Substitutions in a minibinder against phosphoribosylglycinamide formyltransferase

A phenylalanine, carried on a loop beside a group of beta strands, is the landmark of this site on phosphoribosylglycinamide formyltransferase from Bacillales. A 65-residue minibinder was varied against this target, and each variant was compared with the best design so far, called the template. Nothing was tested at the bench, so all structures and effects on binding are model predictions.

Target sequence: MENMFENDSDVILEKLRAICLALPEAVELIDGFGHNTFKVNGKSFVISGESDKGFRLSFKSDRKTQEFLLHNDYFFRTPYIGQHGWVSIQNPAGEQWDELTGLIQEAYLRAAPKRLVKQWMESREKE

Starting binder: NPEEFSEEELQELLERLREMSPEFYDEEDLIAHAGEYGDYSAAVIDAAVEQLRATGELEEILAAN

Here is the predicted structure of the unmutated complex.
């Protein structure tokens, strides 16, 4: 097989990194369970990694938004932490990335301190 | 059975959580890391958090901002 982007998980992770690490003060950390986690001010807003069904991406939402998203067959409640508004998707496809970008940005805003939320909102108004 | 766990499973989770300190911002963040991939049931996670609280370790593991 070919080299650089042959693994679907590697491609998904690179797209995820591009979205998460563009956000102010967001960092990636490999946690003690082997997850690729993305944090702001010490709080996780995305947790991702390999699962037995492929690459799983989980993002923090709220209970109202979660209920709406679950009308889509490709979203599911994250096991256990779904009770805290987390949502998961398995092996996201190319057409889903526009939707996921917005959802990940919302996850960041839920985790970020007020200073960074204000900064982000002001930068979006200038675009 | 997600309602059951062994003492060995609990001690393994406790060891991992102690090794990850101070990666956790608060209790919800700790739970998110432990529960994400179904490696640990809600029951064993709850038991681990209760033990860390009882021994006074929980606040040492959680970072304050």
């Amino acid at each position: 097989m070919e080299n650089m982007f042959e693994n679907d998980s590697d491609v998904i992770l690179e797209k995820l990194r591009a979205i998460c690490l563009a956000l102010p003060e967001a960092v990636e950390l490999i946690d003690g369970f082997g997850h690729n986690t993305f944090k702001v001010n010490g709080k996780s807003f995305v947790i991702s990694g390999e699962s037995d069904k492929g690459f799983r991406l989980s993002f923090k939402s709220d209970r109202k938004t979660q209920e709406f998203l679950l009308h889509n067959d490709y979203f599911f409640r994250t096991p256990y932490i779904g009770q805290h508004g987390w949502v998961s998707i398995q092996n996201p496809a190319g057409e889903q990335w526009d939707e996921l970008t917005g959802l990940i940005q919302e996850a960041y805003l839920r985790a970020a301190p007020k200073r960074l939320v204000k900064q982000w909102m002001e930068s979006r108004e200038k675009e | 059975n997600p309602e059951e766990f062994s003492e060995e499973e609990l001690q393994e989770l406790l060891e991992r959580l102690r090794e990850m300190s101070p990666e956790f911002y608060d209790e919800e963040d700790l739970i998110a890391h432990a529960g994400e991939y179904g490696d640990y049931s809600a029951a064993v996670i709850d038991a681990a958090v209760e033990q860390l609280r009882a021994t006074g370790e929980l606040e040492e593991i959680l970072a304050a901002n």

The first variant changed binder Glu36 to Ala in helix 2 and gave a predicted gain. The starting design could not be placed reliably on the target, whereas this one docked with the backbone of Ala36 hydrogen bonded to target Arg56. Removing a long, charged side chain may have let the helix approach the strands. This became the template.

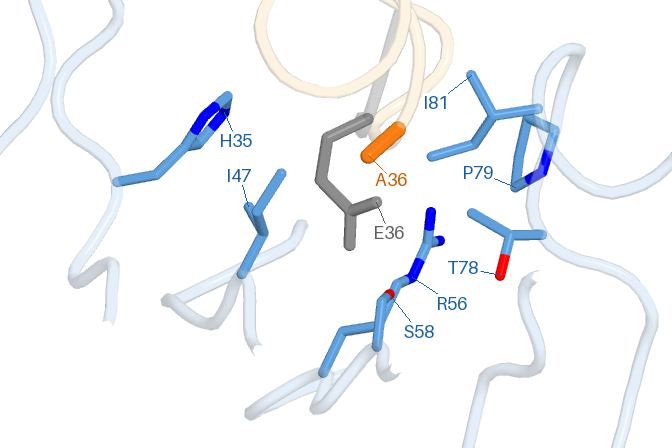
Binder Glu36 to Ala, with the old side chain gray, the new one orange and target residues, including Ile47, Arg56 and Ser58, blue. Here and below, any dashes link polar atoms that lie close in one sampled model; the text follows the consensus of the predictions, so the two can differ.

Changing binder Gly38 to Ile, in the loop after helix 2, brought a predicted loss. The glycine had only grazed target Pro79, and with isoleucine the docking became uncertain. The loop may need the backbone freedom of glycine, which stayed.

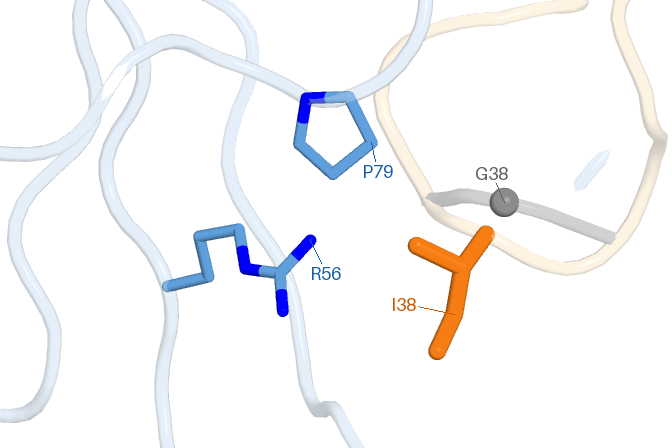
Binder Gly38 to Ile, with target Arg56 and Pro79.

In helix 3 of the binder, Ile45 to Phe caused a large predicted loss. Isoleucine had rested against target Tyr80, and the variant had no dependable placement. Although aromatic rings often pair well, the shape of isoleucine probably fitted this space better.

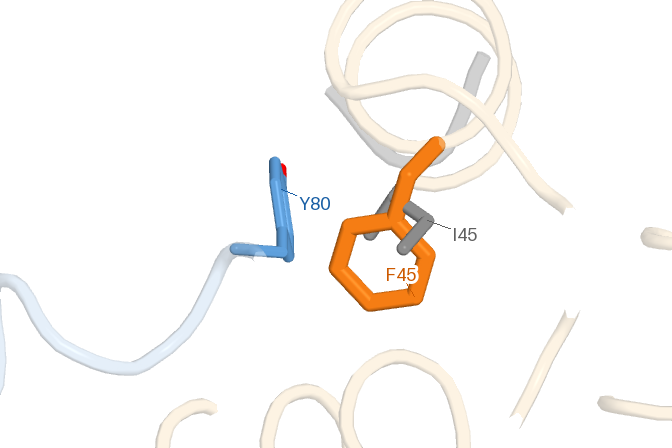
Binder Ile45 to Phe, with target Tyr80.

The next variant combined binder Tyr25 to Gln with His33 to Arg, for a predicted loss. Tyr25, in a loop, had lain against target Gly42 and Lys43. His33, in helix 2, had hydrogen bonded to target Asp31, Lys39 and Ser44 while touching Phe33, Thr37 and Ile47. No reliable complex emerged, and this variant alone could not divide the blame between the substitutions.

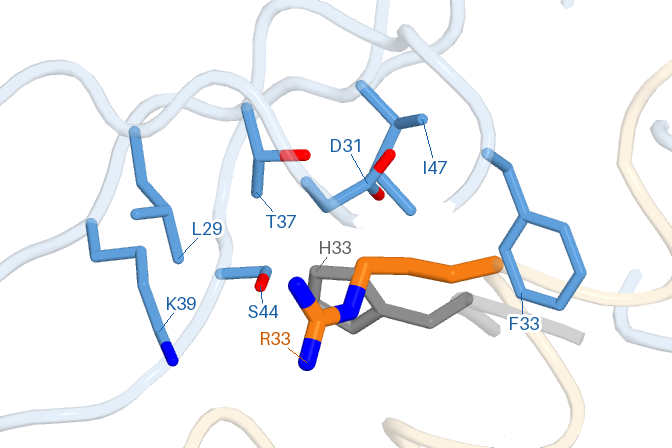
Binder His33 to Arg from the paired substitution, with target residues including Asp31, Lys39 and Ser44.

A predicted loss followed from binder Asp26 to Tyr, in the loop before helix 2. The aspartate had no consistent contact with the target, yet the variant could not be docked with confidence. The contacts do not explain this result.

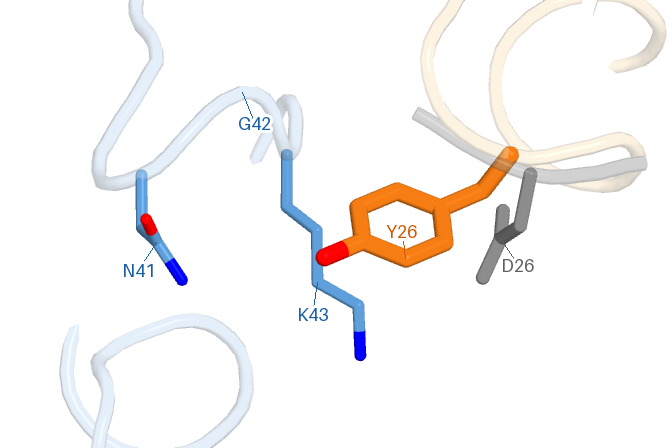
Binder Asp26 to Tyr, with target Asn41, Gly42 and Lys43.

Made on its own, binder His33 to Arg produced a predicted loss. Arginine formed a salt bridge with target Asp31, but gave up the histidine's hydrogen bonds and put a positive charge near target Lys39. Binder Asp29 also lost its salt bridge to that lysine and its bond to the backbone of target Ser44, while binder Arg16 let go of target Gly32. A site holding both an acid and a base seems better served by compact histidine, which can both donate and accept hydrogen bonds.

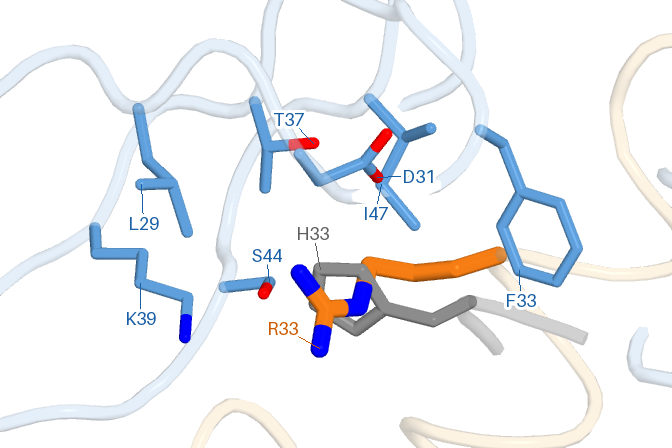
Binder His33 to Arg, with target residues including Asp31, Phe33, Lys39 and Ser44.

Binder Gly35 to Ala, in helix 2, yielded a predicted gain. Glycine had just brushed target Pro79, whereas alanine settled against target Tyr80, and binder Ala36 now met target Ile47. The added methyl group plausibly filled a gap and steadied the helix. The substitution was kept, although binder Arg16 lost its bond to target Gly32 and binder Tyr37 its contact with target Ser51.

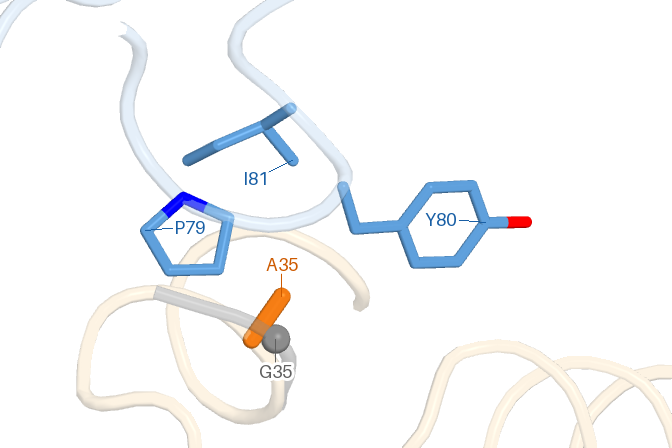
Binder Gly35 to Ala, with target Pro79, Tyr80 and Ile81.

On this new template, binder His33 to Ile led to a large predicted loss. An isoleucine side chain cannot reproduce the hydrogen bonds to target Asp31, Lys39 and Ser44, and no trustworthy binding mode remained. Nonpolar packing alone was apparently a poor match for those polar groups.

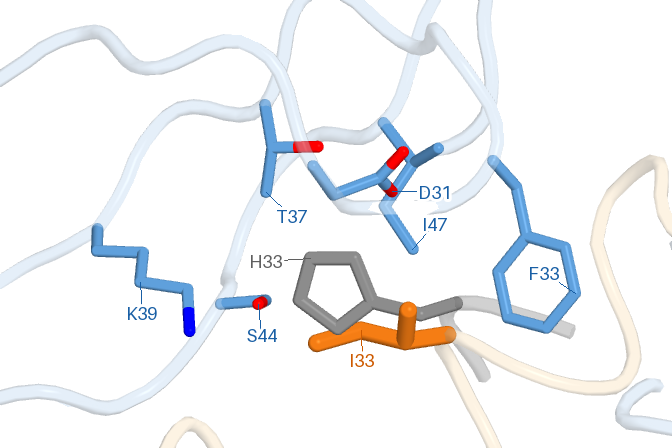
Binder His33 to Ile, with target residues including Asp31, Thr37, Lys39 and Ser44.

With binder Leu17 to Glu, in helix 1, the predicted loss was large. Leucine had made only glancing contact with target Phe33, but the variant lacked a settled placement altogether. A charge may be costly beside that ring, or the leucine may have supported the binder's own fold.

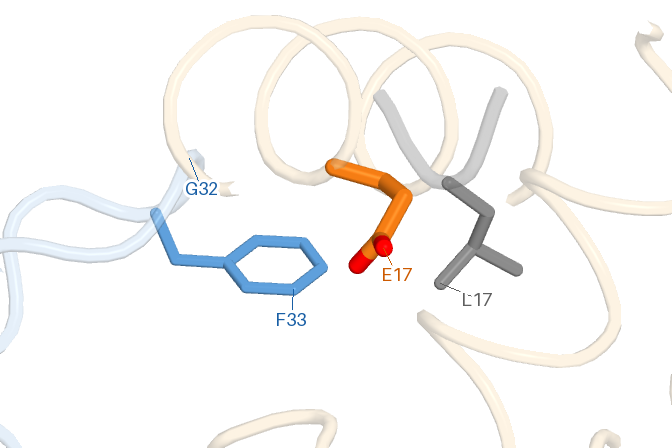
Binder Leu17 to Glu, with the variant overlaid on the earlier design's pose beside target Gly32 and Phe33.

Pairing binder Glu23 to Arg with His33 to Phe gave a large predicted loss. Glu23, in a loop, had touched target Leu29 and bonded through its backbone to target Lys39. The variant's position was unresolved. Phenylalanine kept a ring at position 33 but lacked histidine's nitrogens, and arginine may have repelled the lysine, so either substitution could have contributed.

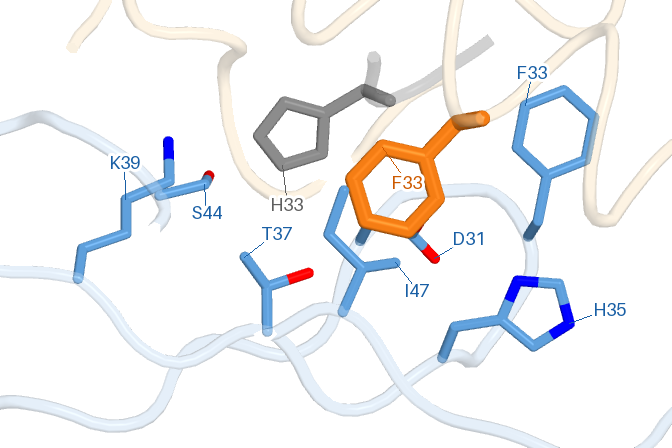
Binder His33 to Phe, with target residues including Asp31, Phe33, Lys39 and Ser44.

Binder Ile45 to Met resulted in a large predicted loss. The contact with target Tyr80 gave way to an uncertain docking. Since neither flexible methionine nor bulky phenylalanine could stand in, this position seemed to depend on isoleucine's compact, branched shape as well as its hydrophobicity.

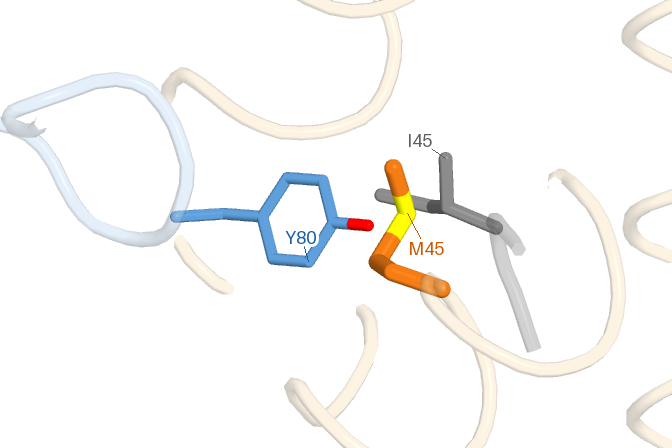
Binder Ile45 to Met, with target Tyr80.

Back in the binder's loop, Gly38 to Pro came out as a predicted loss. Glycine had lightly touched target Arg56 and Pro79, while proline found no lasting partner. Neighbouring binder Tyr37 lost its packing with target Ile47 and its bond to the backbone of Arg56, though binder Glu23 gained a bond to target Gly32. Like isoleucine, proline restricts the backbone, which again suggested a need for glycine's flexibility.

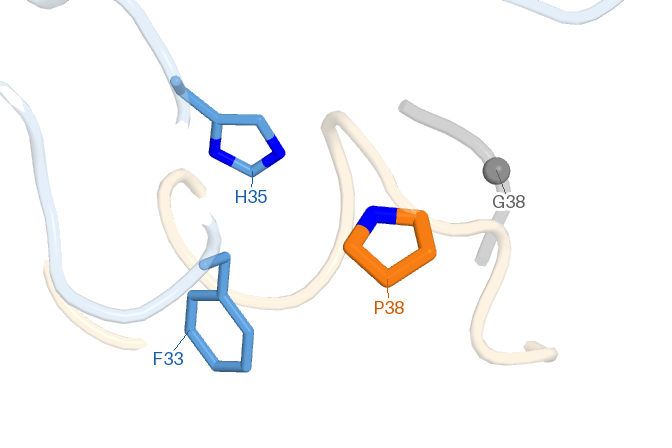
Binder Gly38 to Pro, with the old binder overlaid on the new pose beside target Phe33 and His35.

Turning binder Leu13 to Gly in helix 1 caused a large predicted loss. Leucine had leaned on target Phe33, and without it the binder found no convincing position. Glycine removed the nonpolar contact and probably loosened the helix too.

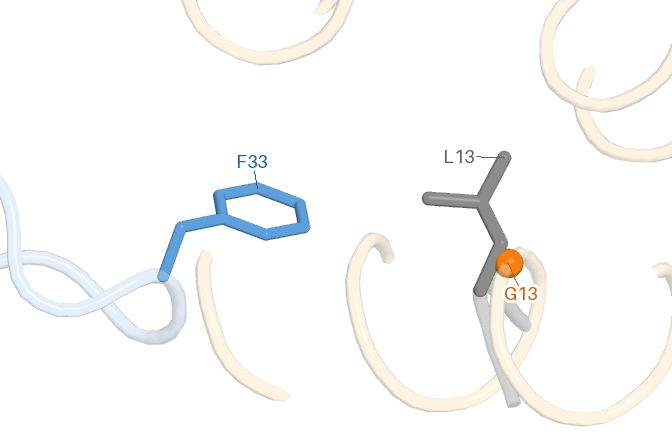
Binder Leu13 to Gly, with the variant overlaid on the earlier design's pose beside target Phe33.

Binder Tyr37 to Met, just after helix 2, delivered a predicted gain. Both side chains lay across target His35, Ile47, Ser48, Gly49 and Arg56. Tyrosine's hydrogen bonds to the target backbone went, while methionine bonded to Arg56 through its own backbone. Elsewhere, binder Arg16 and Glu23 gained bonds to the backbone of target Gly32, and binder Ala35 replaced Ala32 against target Ile81. Binder Glu28 lost its contact with target His84, and binder Ala36 its bond to Arg56. A slimmer, flexible side chain may have let the whole interface reseat, and this variant became the template.

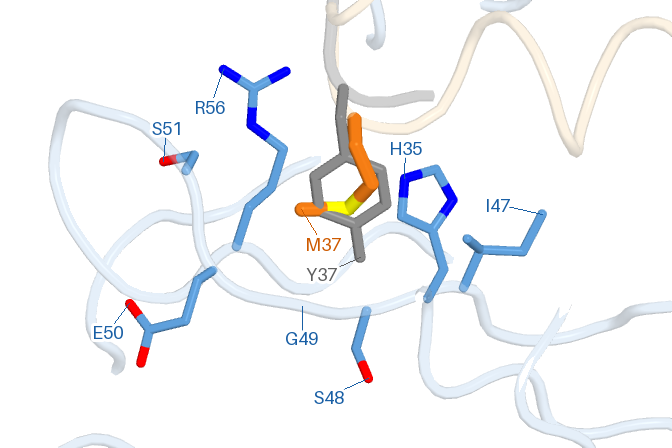
Binder Tyr37 to Met, with target residues including His35, Ile47, Ser48, Gly49 and Arg56.

Two substitutions in binder helix 1, Arg16 to Lys and Leu17 to Tyr, together made a predicted gain. Lysine kept arginine's bond to the backbone of target Gly32 and its contact with Phe33. Tyrosine only skimmed that ring, which leucine had by then been packed against, and binder Glu23 lost its bond to Gly32. These contacts do not account for the improvement, and neither substitution can be credited alone. Both were carried forward.

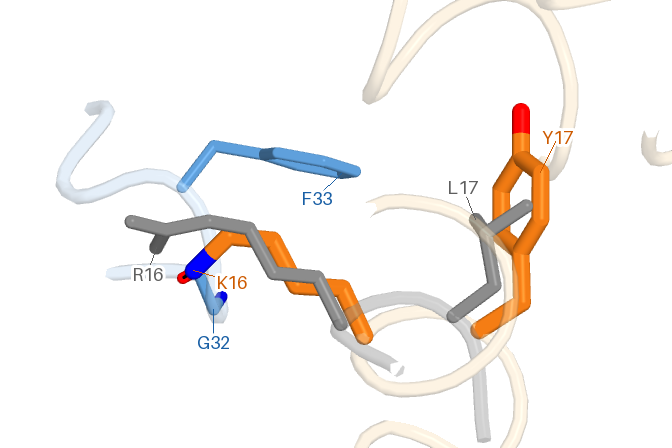
Binder Arg16 to Lys and Leu17 to Tyr, with target Gly32 and Phe33.

For binder Met37 to Trp, the result was a large predicted loss. Tryptophan covered the same target residues as methionine, but distant contacts shifted. Binder Met20 left target Asp31 and Gly32, and binder Glu23 left target Leu29, while binder Phe24, Tyr25 and Asp26 picked up target Gly42, Lys39 and Lys43, respectively. The bulky ring may have tilted the binder, consistent with methionine also outperforming tyrosine.

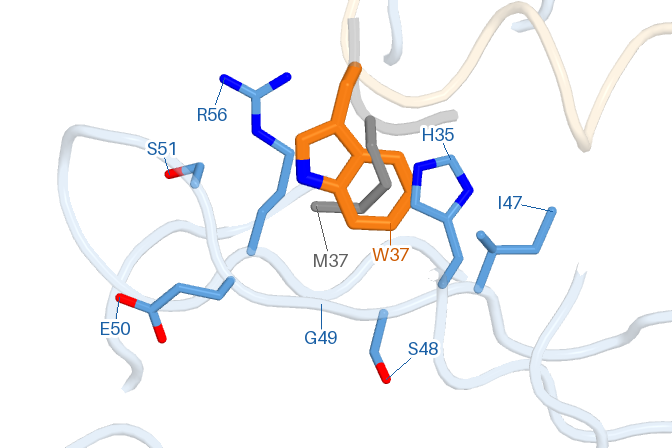
Binder Met37 to Trp, with target residues including His35, Ile47, Gly49 and Arg56.

Changing binder Asp39 to Met, in the same loop, left predicted binding about level. A hydrogen bond to target His35 was exchanged for packing against target Phe33, apparently an even trade. The template kept its aspartate.

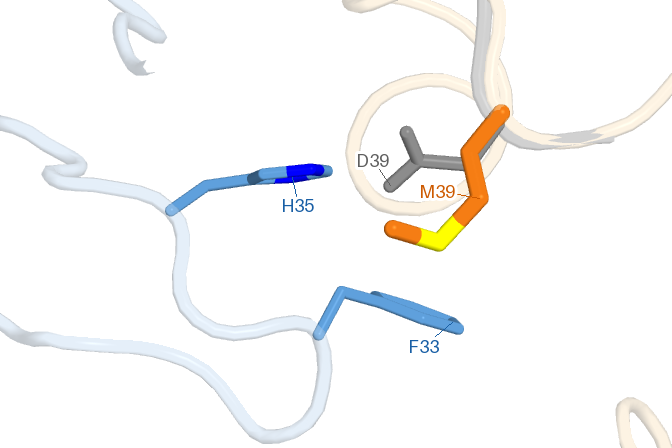
Binder Asp39 to Met, with target Phe33 and His35.

The best design overall carried Arg16 to Lys, Leu17 to Tyr, Gly35 to Ala, Glu36 to Ala and Tyr37 to Met. It showed a large predicted gain over the start and a confidently modelled interface.

Final binder: NPEEFSEEELQELLEKYREMSPEFYDEEDLIAHAAAMGDYSAAVIDAAVEQLRATGELEEILAAN

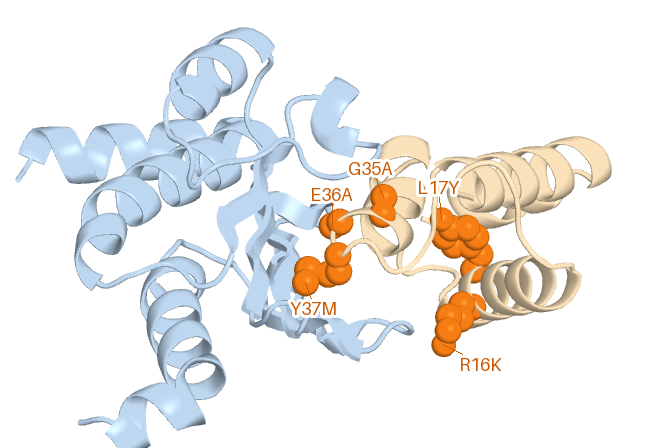
The whole final complex, with the target pale blue, the binder pale orange and side chains that differ from the start as orange spheres.

For this target, the predictions favored a polar centre flanked by nonpolar packing. At the centre, binder His33 bonded to target Asp31, Lys39 and Ser44, supported by the salt bridge from binder Asp29 to that lysine. On one side, binder Leu13, Lys16, Met20, Ala34 and Tyr40 gathered around target Phe33. On the other, binder Ile31, Ala35, Ala42 and Ile45 met target Tyr80, with a hydrogen bond from binder Asp46.

Around the end of binder helix 2, the predictions favored small alanines at positions 35 and 36, a flexible methionine at 37 lying across the target's strands, and glycine at 38. Position 39 accepted either aspartate or methionine. They disfavored replacing His33 or Ile45, stripping the side chain from 13, and placing glutamate at 17, tyrosine at 26, tryptophan at 37 or a backbone-restricting residue at 38.